# Reshaping a nanobody against a DUF4890 protein

The starting design is a 118-residue nanobody set against a largely helical face of its target, a DUF4890 domain-containing protein from Chryseobacterium sp. CH21. All structures and binding effects here are computed, not measured.

Target sequence: MSCSGDKKKGIDYNKFKTEVKLTAEQEKSFNEITAKYQQLQEQNFQAAKAQGGNMDRVALGIKNEELRAQQSIEMATVLDAPQMEKFNKFIDEIPEKDRDMTMHC

Starting nanobody: QVQLQESGGGLVQPGGSLRLSCAASGSISSNSYMGWYRQVPGKERELVATIKPYGSTAFADSARGRFTISRGNAKNTVYLQMNNLKPEDTAVYYCWSLDTSPPASETWGQGTQVTVSS

Modelled complex:
């Protein structure tokens, strides 16, 4: 952390990892998947900026929800069923306003 | 494999309401997203509303405040209540389900036409 004074709310997966014990192999794959989808969300943001605002930031939010669904598909190849239940619950508990923000430092 | 069947589409005047229903042919996992996409000819299918496994919802900006999404008690059905309909809401609406239980599976309905025209 951090860009000074420029804190951004996003999905912080550390709370999930504290509550759910992952094997070393699972944690490696989990981290790769979450990083991949964070990067894809960043790409959507950069593409919207490059288009000079043709896509408003709220419409970008729904595109990011589509990415989260795809993330869940990939996560299901790594997590077992009880772990997936907890992952879905963790994602579901994140307020809509916080789901589209990331830590950019 | 679960099948999804939409109903409730039709022709309605601007300002009117429609309630779309989507029934699953079998058991829907408690780990399932359900929701609605829509598609206008010549454009990409867009997510309109979703209800996540534990009940939180998300809406496209164009739907926010006018549409609500809910699940039936048995969780095999999802509803989209569409109020204050506008001509730009005209589209084919597709029910969608994503079961995130390993292995994950995605299912689409055949679509139901909604036409908003005076």
């Amino acid at each position: 952390m951090s860009c000074s004074g420029d804190k951004k709310k996003g999905i912080d997966y550390n709370k999930f990892k504290t509550e759910v014990k992952l094997t070393a192999e699972q944690e490696k794959s989990f981290n790769e998947i979450t990083a991949k989808y964070q990067q894809l969300q960043e790409q959507n943001f950069q593409a919207a900026k490059a288009q000079g605002g043709n896509m408003d930031r709220v419409a970008l939010g729904i595109k990011n929800e589509e990415l989260r669904a795809q993330q869940s598909i990939e996560m299901a190849t790594v997590l077992d069923a009880p772990q997936m239940e907890k992952f879905n619950k963790f994602i579901d508990e994140i307020p809509e306003k916080d789901r589209d923000m990331t830590m950019h430092c | 494999q679960v099948q999804l069947q939409e109903s409730g589409g039709g022709l309605v005047q601007p300002g009117g309401s429609l309630r779309l229903s989507c029934a699953a042919s079998g058991s829907i996992s408690s780990n399932s997203y359900m929701g609605w996409y829509r598609q206008v000819p010549g454009k990409e299918r867009e997510l309109v509303a979703t209800i996540k496994p534990y009940g939180s919802t998300a809406f496209a900006d164009s739907a926010r405040g006018r549409f609500t999404i809910s699940r039936g008690n048995a969780k095999n059905t999802v509803y989209l209540q569409m109020n204050n309909l506008k001509p730009e809401d005209t589209a084919v609406y597709y029910c969608w389900s994503l079961d995130t239980s390993p292995p994950a599976s995605e299912t689409w309905g055949q679509g139901t036409q909604v036409t908003v025209s005076s």

Numbering is sequential along each chain, not by an antibody scheme. The binder's CDR2 reaches target E65, N88, K89 and D92, while CDR3 covers a patch that includes target A69, I73, A76 and M84. CDR1 touches target E85, and framework residue L47 rests against target I62 and E66.

Each mutant is built from, and compared with, the best design so far: the incumbent. Substitutions are always in the binder.

## 1. N31S and Y33K

In CDR1, N31 rests against target E85, and Y33 grazes target R68 and S72. Do N31S and Y33K make a better binder?

Result: No, a far worse one is predicted. No reliable pose emerges, so contacts cannot explain the loss.

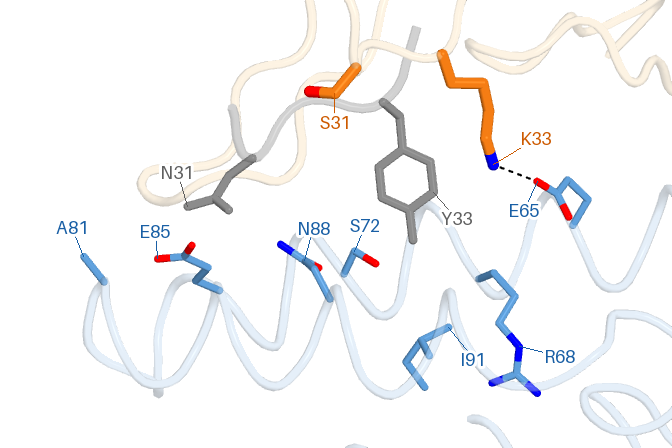
Y33K and N31S near target R68, S72 and E85, with old side chains gray, new ones orange and target residues blue. Dashes in these pictures mark polar contacts in a single prediction; only those that persist from model to model count as bonds in the text.

## 2. Y54F and S56G

In CDR2, Y54 lies against target N88, K89 and D92, and S56 hydrogen-bonds to that aspartate. Do Y54F and S56G tighten or loosen the modelled complex?

Result: They tighten it, and this mutant becomes the incumbent. F54 keeps the tyrosine's contacts, so the hydroxyl looks dispensable. G56 has no steady contact, but binder Y37 gains a hydrogen bond to target E66. Glycine's backbone freedom may help the loop settle, though neither substitution is tested alone.

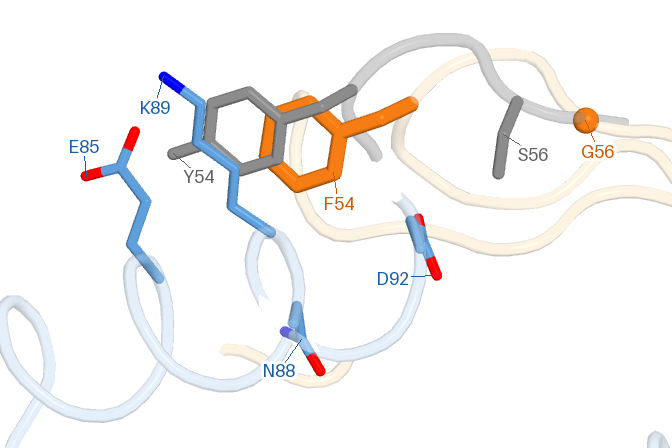
Y54F and S56G beside target E85, N88, K89 and D92.

## 3. F54Y and L98H

Binder F54 meets target N88, K89 and D92, while L98 in CDR3 covers target A69 and I73. How is binding affected by F54Y and L98H?

Result: Very negatively, in the prediction, with no dependable pose. The starting design accommodates Y54, so suspicion falls on placing polar histidine against a hydrophobic patch.

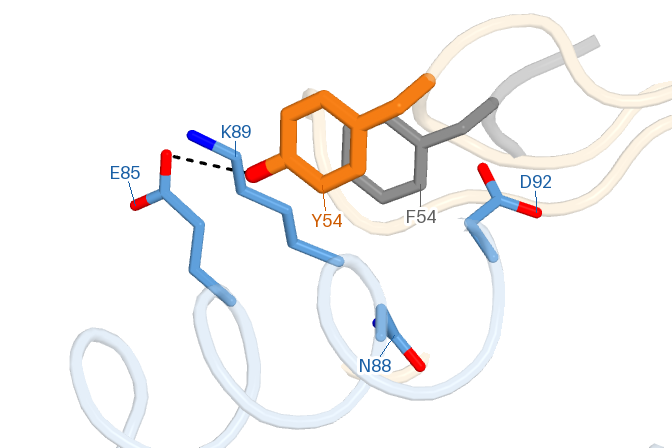
F54Y with target E85, N88, K89 and D92.

## 4. K52E and A58M

In CDR2, K52 forms a salt bridge with target E65, which binder A58 also touches. Do K52E and A58M improve affinity?

Result: No, predicted affinity drops sharply, and the binder's placement is uncertain. Reversing the charge probably turns attraction into repulsion, and methionine may add crowding.

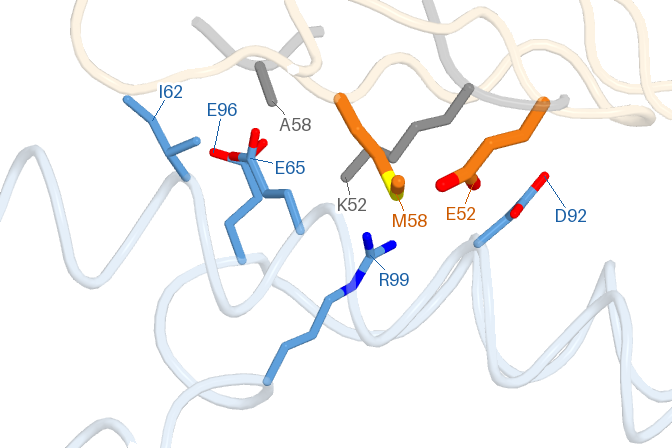
K52E and A58M near target I62, E65, D92 and R99.

## 5. T100Q and P102G

In CDR3, T100 touches target S72 and hydrogen-bonds to target N88. P102 nestles among target A76, D80, A81 and M84. Do T100Q and P102G make a better binder?

Result: No, a much worse one is predicted, without a convincing pose. Glycine lacks both proline's nonpolar ring and its stiffness, which plausibly unsettles the loop.

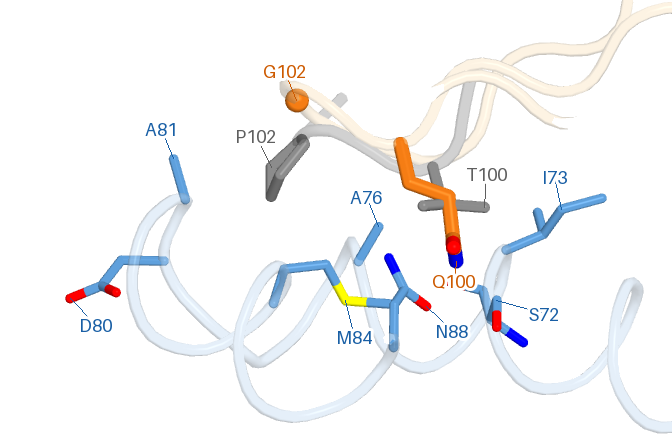
T100Q and P102G, overlaid on the incumbent's pose, with target S72, A76, M84 and N88.

## 6. Y33W and K52R

Binder Y33 now sits against target A69, and K52 pairs with target E65. Do Y33W and K52R tighten or loosen the modelled complex?

Result: They tighten it, and both carry forward. W33 spreads over target E65, R68 and A69, while R52 forms salt bridges with both target E65 and D92. The broader ring and longer-reaching charge may both contribute, apparently outweighing the nearby positive charges of target R68 and R99.

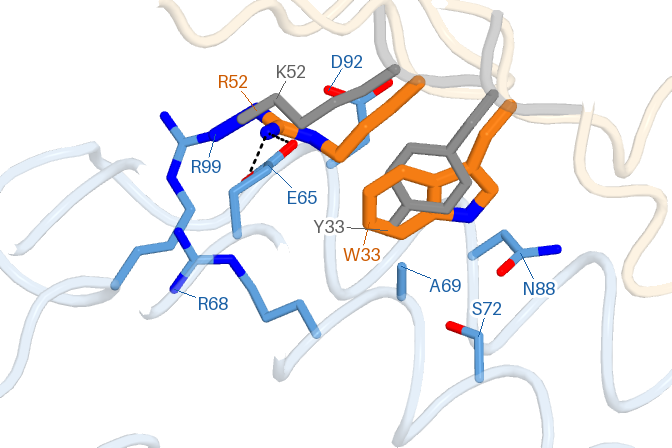
K52R and Y33W among target E65, R68, A69 and D92.

## 7. G56W and T100Q

The backbone of G56 now hydrogen-bonds to target D92, and T100 meets target S72 and N88. How is binding affected by G56W and T100Q?

Result: Negatively, by prediction. W56 reaches target E96 but gives up the backbone bond. Q100 hydrogen-bonds to target S72 instead of N88, and binder N31 and T50 lose hydrogen bonds too. The added bulk seemingly fails to repay these losses.

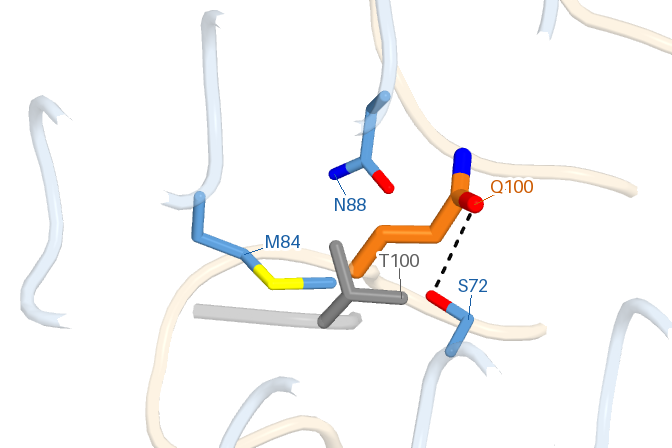
T100Q beside target S72, M84 and N88.

## 8. F54L and S101T

Binder F54 spans target E85, N88, K89 and D92, whereas S101 in CDR3 has no lasting contact. Do F54L and S101T improve affinity?

Result: Yes, predicted affinity improves, giving a new incumbent. L54 keeps contact with target K89 and D92, including the backbone bond, while T101 finds no steady partner. Binder Y37 regains its bond to target E66, T100 meets target M84, and E106 meets target I73, although some other contacts lapse. The gain may reflect a reseating of the interface by either substitution.

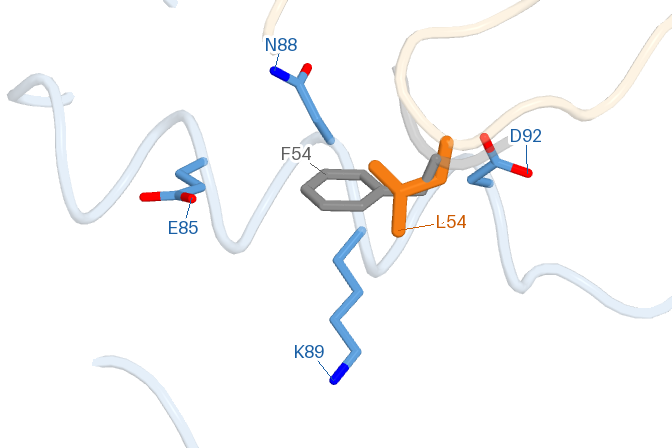
F54L with target E85, N88, K89 and D92.

## 9. L54A and P102I

Binder L54 leans on target K89 and D92, and P102 sits among target A76, D80, A81 and M84. Do L54A and P102I make a better binder?

Result: No, a far worse one is predicted, with no trustworthy pose. Isoleucine is nonpolar too, so proline's shape and backbone constraint may be what matter, though trimming L54 could contribute.

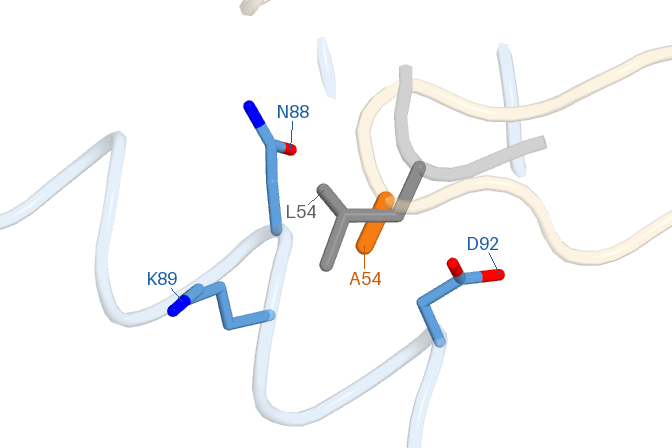
L54A near target N88, K89 and D92.

## 10. L54A and A104P

The backbone of L54 hydrogen-bonds to target D92, and A104 in CDR3 only brushes target I73 and A76. Do L54A and A104P tighten or loosen the modelled complex?

Result: They loosen it. P104 sits more snugly against target I73 and A76, but binder positions 54 and 55 both lose their backbone bonds to target D92, a likely cost. Because a pose survives with A54, P102I looks the more damaging part of the previous mutant.

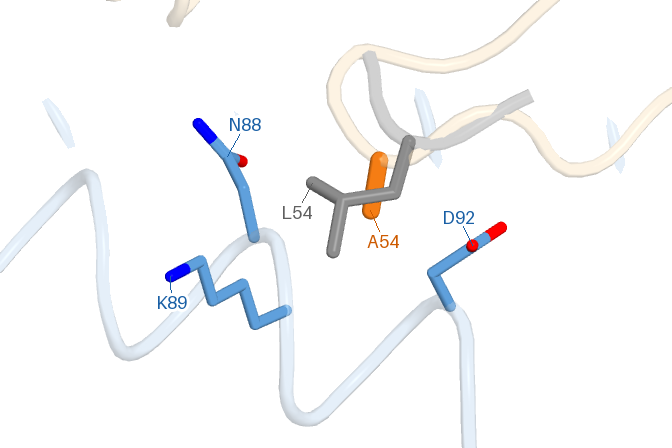
L54A alongside target N88, K89 and D92.

## 11. G56L and F59L

In CDR2, G56 bonds through its backbone to target D92, and F59 skims target I62. How is binding affected by G56L and F59L?

Result: Predicted binding suffers. L56 trades that bond for contact with target R99, while L59 remains marginal. As with tryptophan, a side chain at position 56 seems to disturb the loop's fit around target D92.

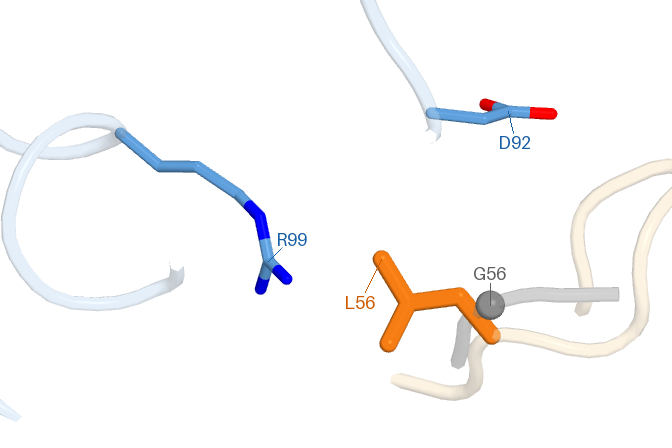
G56L with target D92 and R99.

## 12. W33Y and L54Y

Binder W33 lies against target R68 and A69, and L54 against target K89 and D92. Do W33Y and L54Y, which restore the starting tyrosines, improve affinity?

Result: No, predicted affinity drops. Y54 adds contact with target N88, but Y33 covers only target A69, and binder Y37 loses its bond to target E66. The smaller ring at position 33 may be part of the reason.

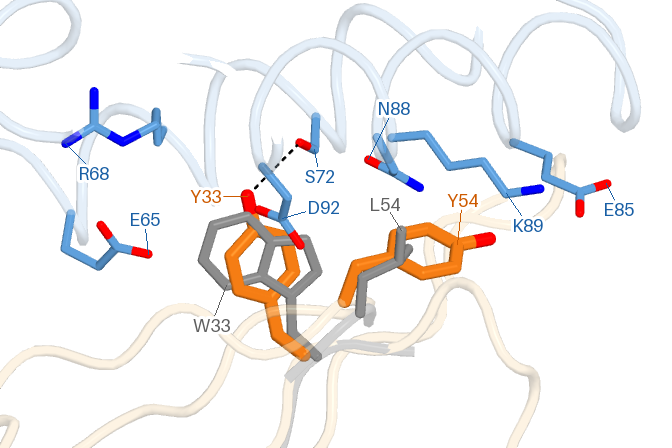
L54Y and W33Y near target R68, N88, K89 and D92.

## 13. P53Y and L54N

In CDR2, P53 rests on target N88, next to L54 on target K89 and D92. Do P53Y and L54N make a better binder?

Result: No, a much worse one is predicted. Y53 finds no stable contact. N54 hydrogen-bonds to target D92 but loses leucine's packing, and binder G55 loses its backbone bond. One polar contact apparently cannot replace a well-fitted turn.

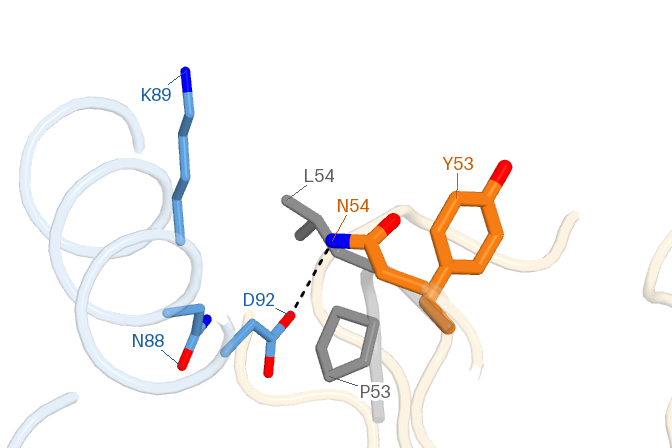
L54N and P53Y beside target N88, K89 and D92.

## 14. L54V and G56N

Binder L54 and G56 both make backbone bonds to target D92. Do L54V and G56N tighten or loosen the modelled complex?

Result: They loosen it greatly. V54 touches only target D92, N56 hardly reaches target D92 and R99, and the backbone bonds from binder positions 54 to 56 all vanish. Valine's branching close to the backbone, or the loss of glycine, may distort the turn.

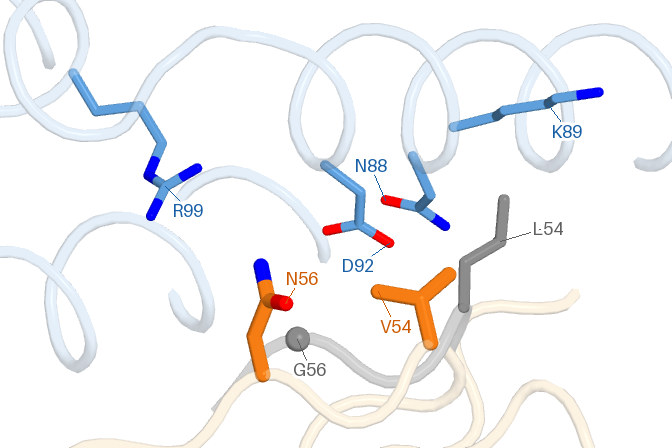
L54V and G56N with target N88, K89, D92 and R99.

## 15. R52Y and A58N

Binder R52 bridges target E65 and D92, and A58 abuts that same glutamate. How is binding affected by R52Y and A58N?

Result: Very negatively, in the prediction, and no clear pose remains. Neutral tyrosine cannot form either salt bridge, a likely cause, though asparagine may also fit poorly.

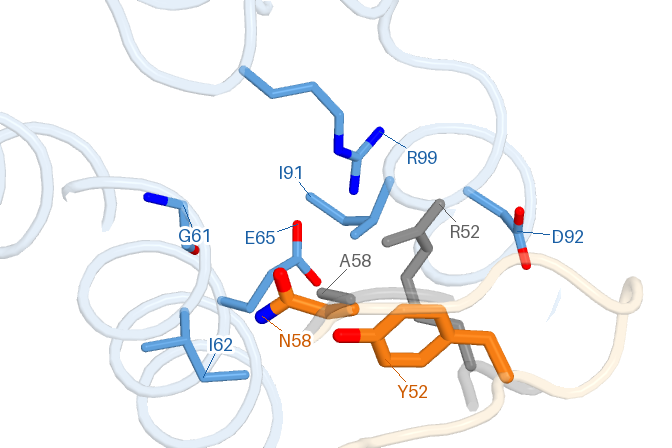
R52Y and A58N, overlaid on the incumbent's pose, with target I62, E65, D92 and R99.

## 16. P53T and F59L

Binder P53 contacts target N88, and F59 lightly touches target I62. Do P53T and F59L improve affinity?

Result: No, predicted affinity falls steeply. T53 has no steady contact, and neighboring L54 loses both target K89 and its backbone bond to target D92. L59 stays peripheral, so losing proline's constraint on the turn is the likelier cause.

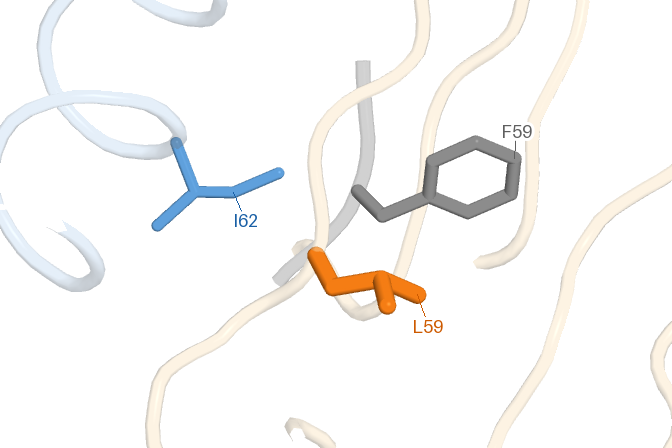
F59L beside target I62.

## 17. N31H and W33M

Binder N31 now only grazes target E85 and N88, while W33 covers target R68 and A69. Do N31H and W33M make a better binder?

Result: No, a far worse one is predicted. H31 settles against target E85, but M33 makes only glancing contact with target E65 and A69, and CDR2 loses some packing. Flexible methionine probably cannot replace tryptophan's broad, flat surface.

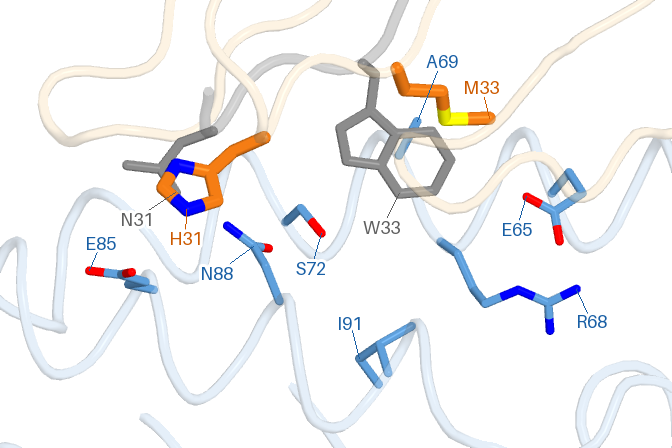
W33M and N31H among target E65, R68, A69, E85 and N88.

## 18. P53A and L98T

Binder P53 meets target N88, and L98 spans target A69 and I73. Do P53A and L98T tighten or loosen the modelled complex?

Result: They loosen it severely. A53 leaves target N88 and just brushes D92, T98 keeps only target I73, and binder G55 loses its backbone bond. A looser turn and poorer hydrophobic coverage may both be responsible.

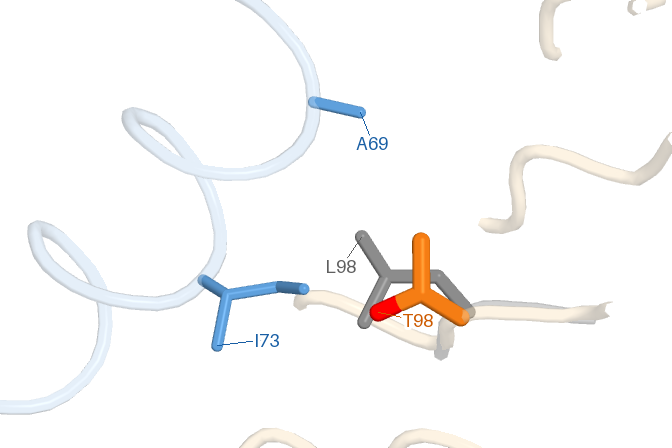
L98T with target A69 and I73.

## What this target wants from a binder

The best design is mutant 8, which carries Y33W, K52R, Y54L, S56G and S101T relative to the start. It is predicted to bind far better than the starting nanobody, and its interface is modelled with confidence.

Final sequence: QVQLQESGGGLVQPGGSLRLSCAASGSISSNSWMGWYRQVPGKERELVATIRPLGGTAFADSARGRFTISRGNAKNTVYLQMNNLKPEDTAVYYCWSLDTTPPASETWGQGTQVTVSS

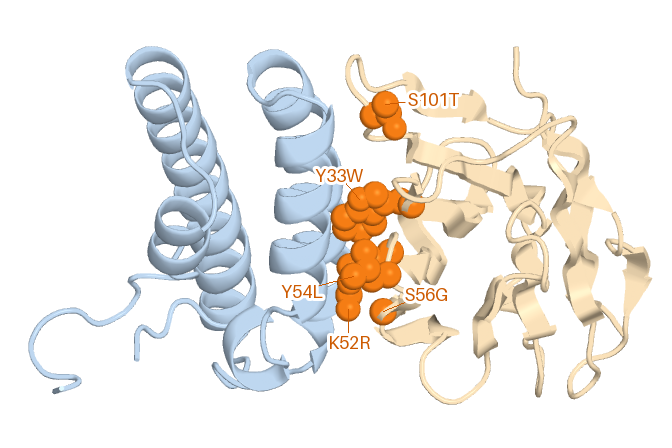
The final complex, with the target pale blue, the binder pale orange and side chains that differ from the start as orange spheres.

Because substitutions come in pairs, preferences at single positions are inferences. In CDR2, the predictions favor arginine at 52, bridging target E65 and D92. They then favor proline at 53, leucine at 54 and glycine at 56, in a turn where positions 54 to 56 offer backbone hydrogen bonds to target D92. In CDR1, they favor a broad aromatic side chain at 33, with tryptophan covering target R68 and A69.

In CDR3, the favored design keeps hydrophobic L98 over target A69 and I73, small polar T100 bonded to target N88, and rigid P102 against target A76, D80, A81 and M84. T101 has no clear role. The framework contributes too, with L47 against target I62 and E66, and Y37 hydrogen-bonded to that glutamate.

The predictions disfavor mutants that remove the positive charge at binder position 52, replace either proline, put a polar residue at 98 or drop the aromatic ring at 33. They also disfavor adding a side chain at 56, where new contacts come at the expense of the backbone's hold on target D92.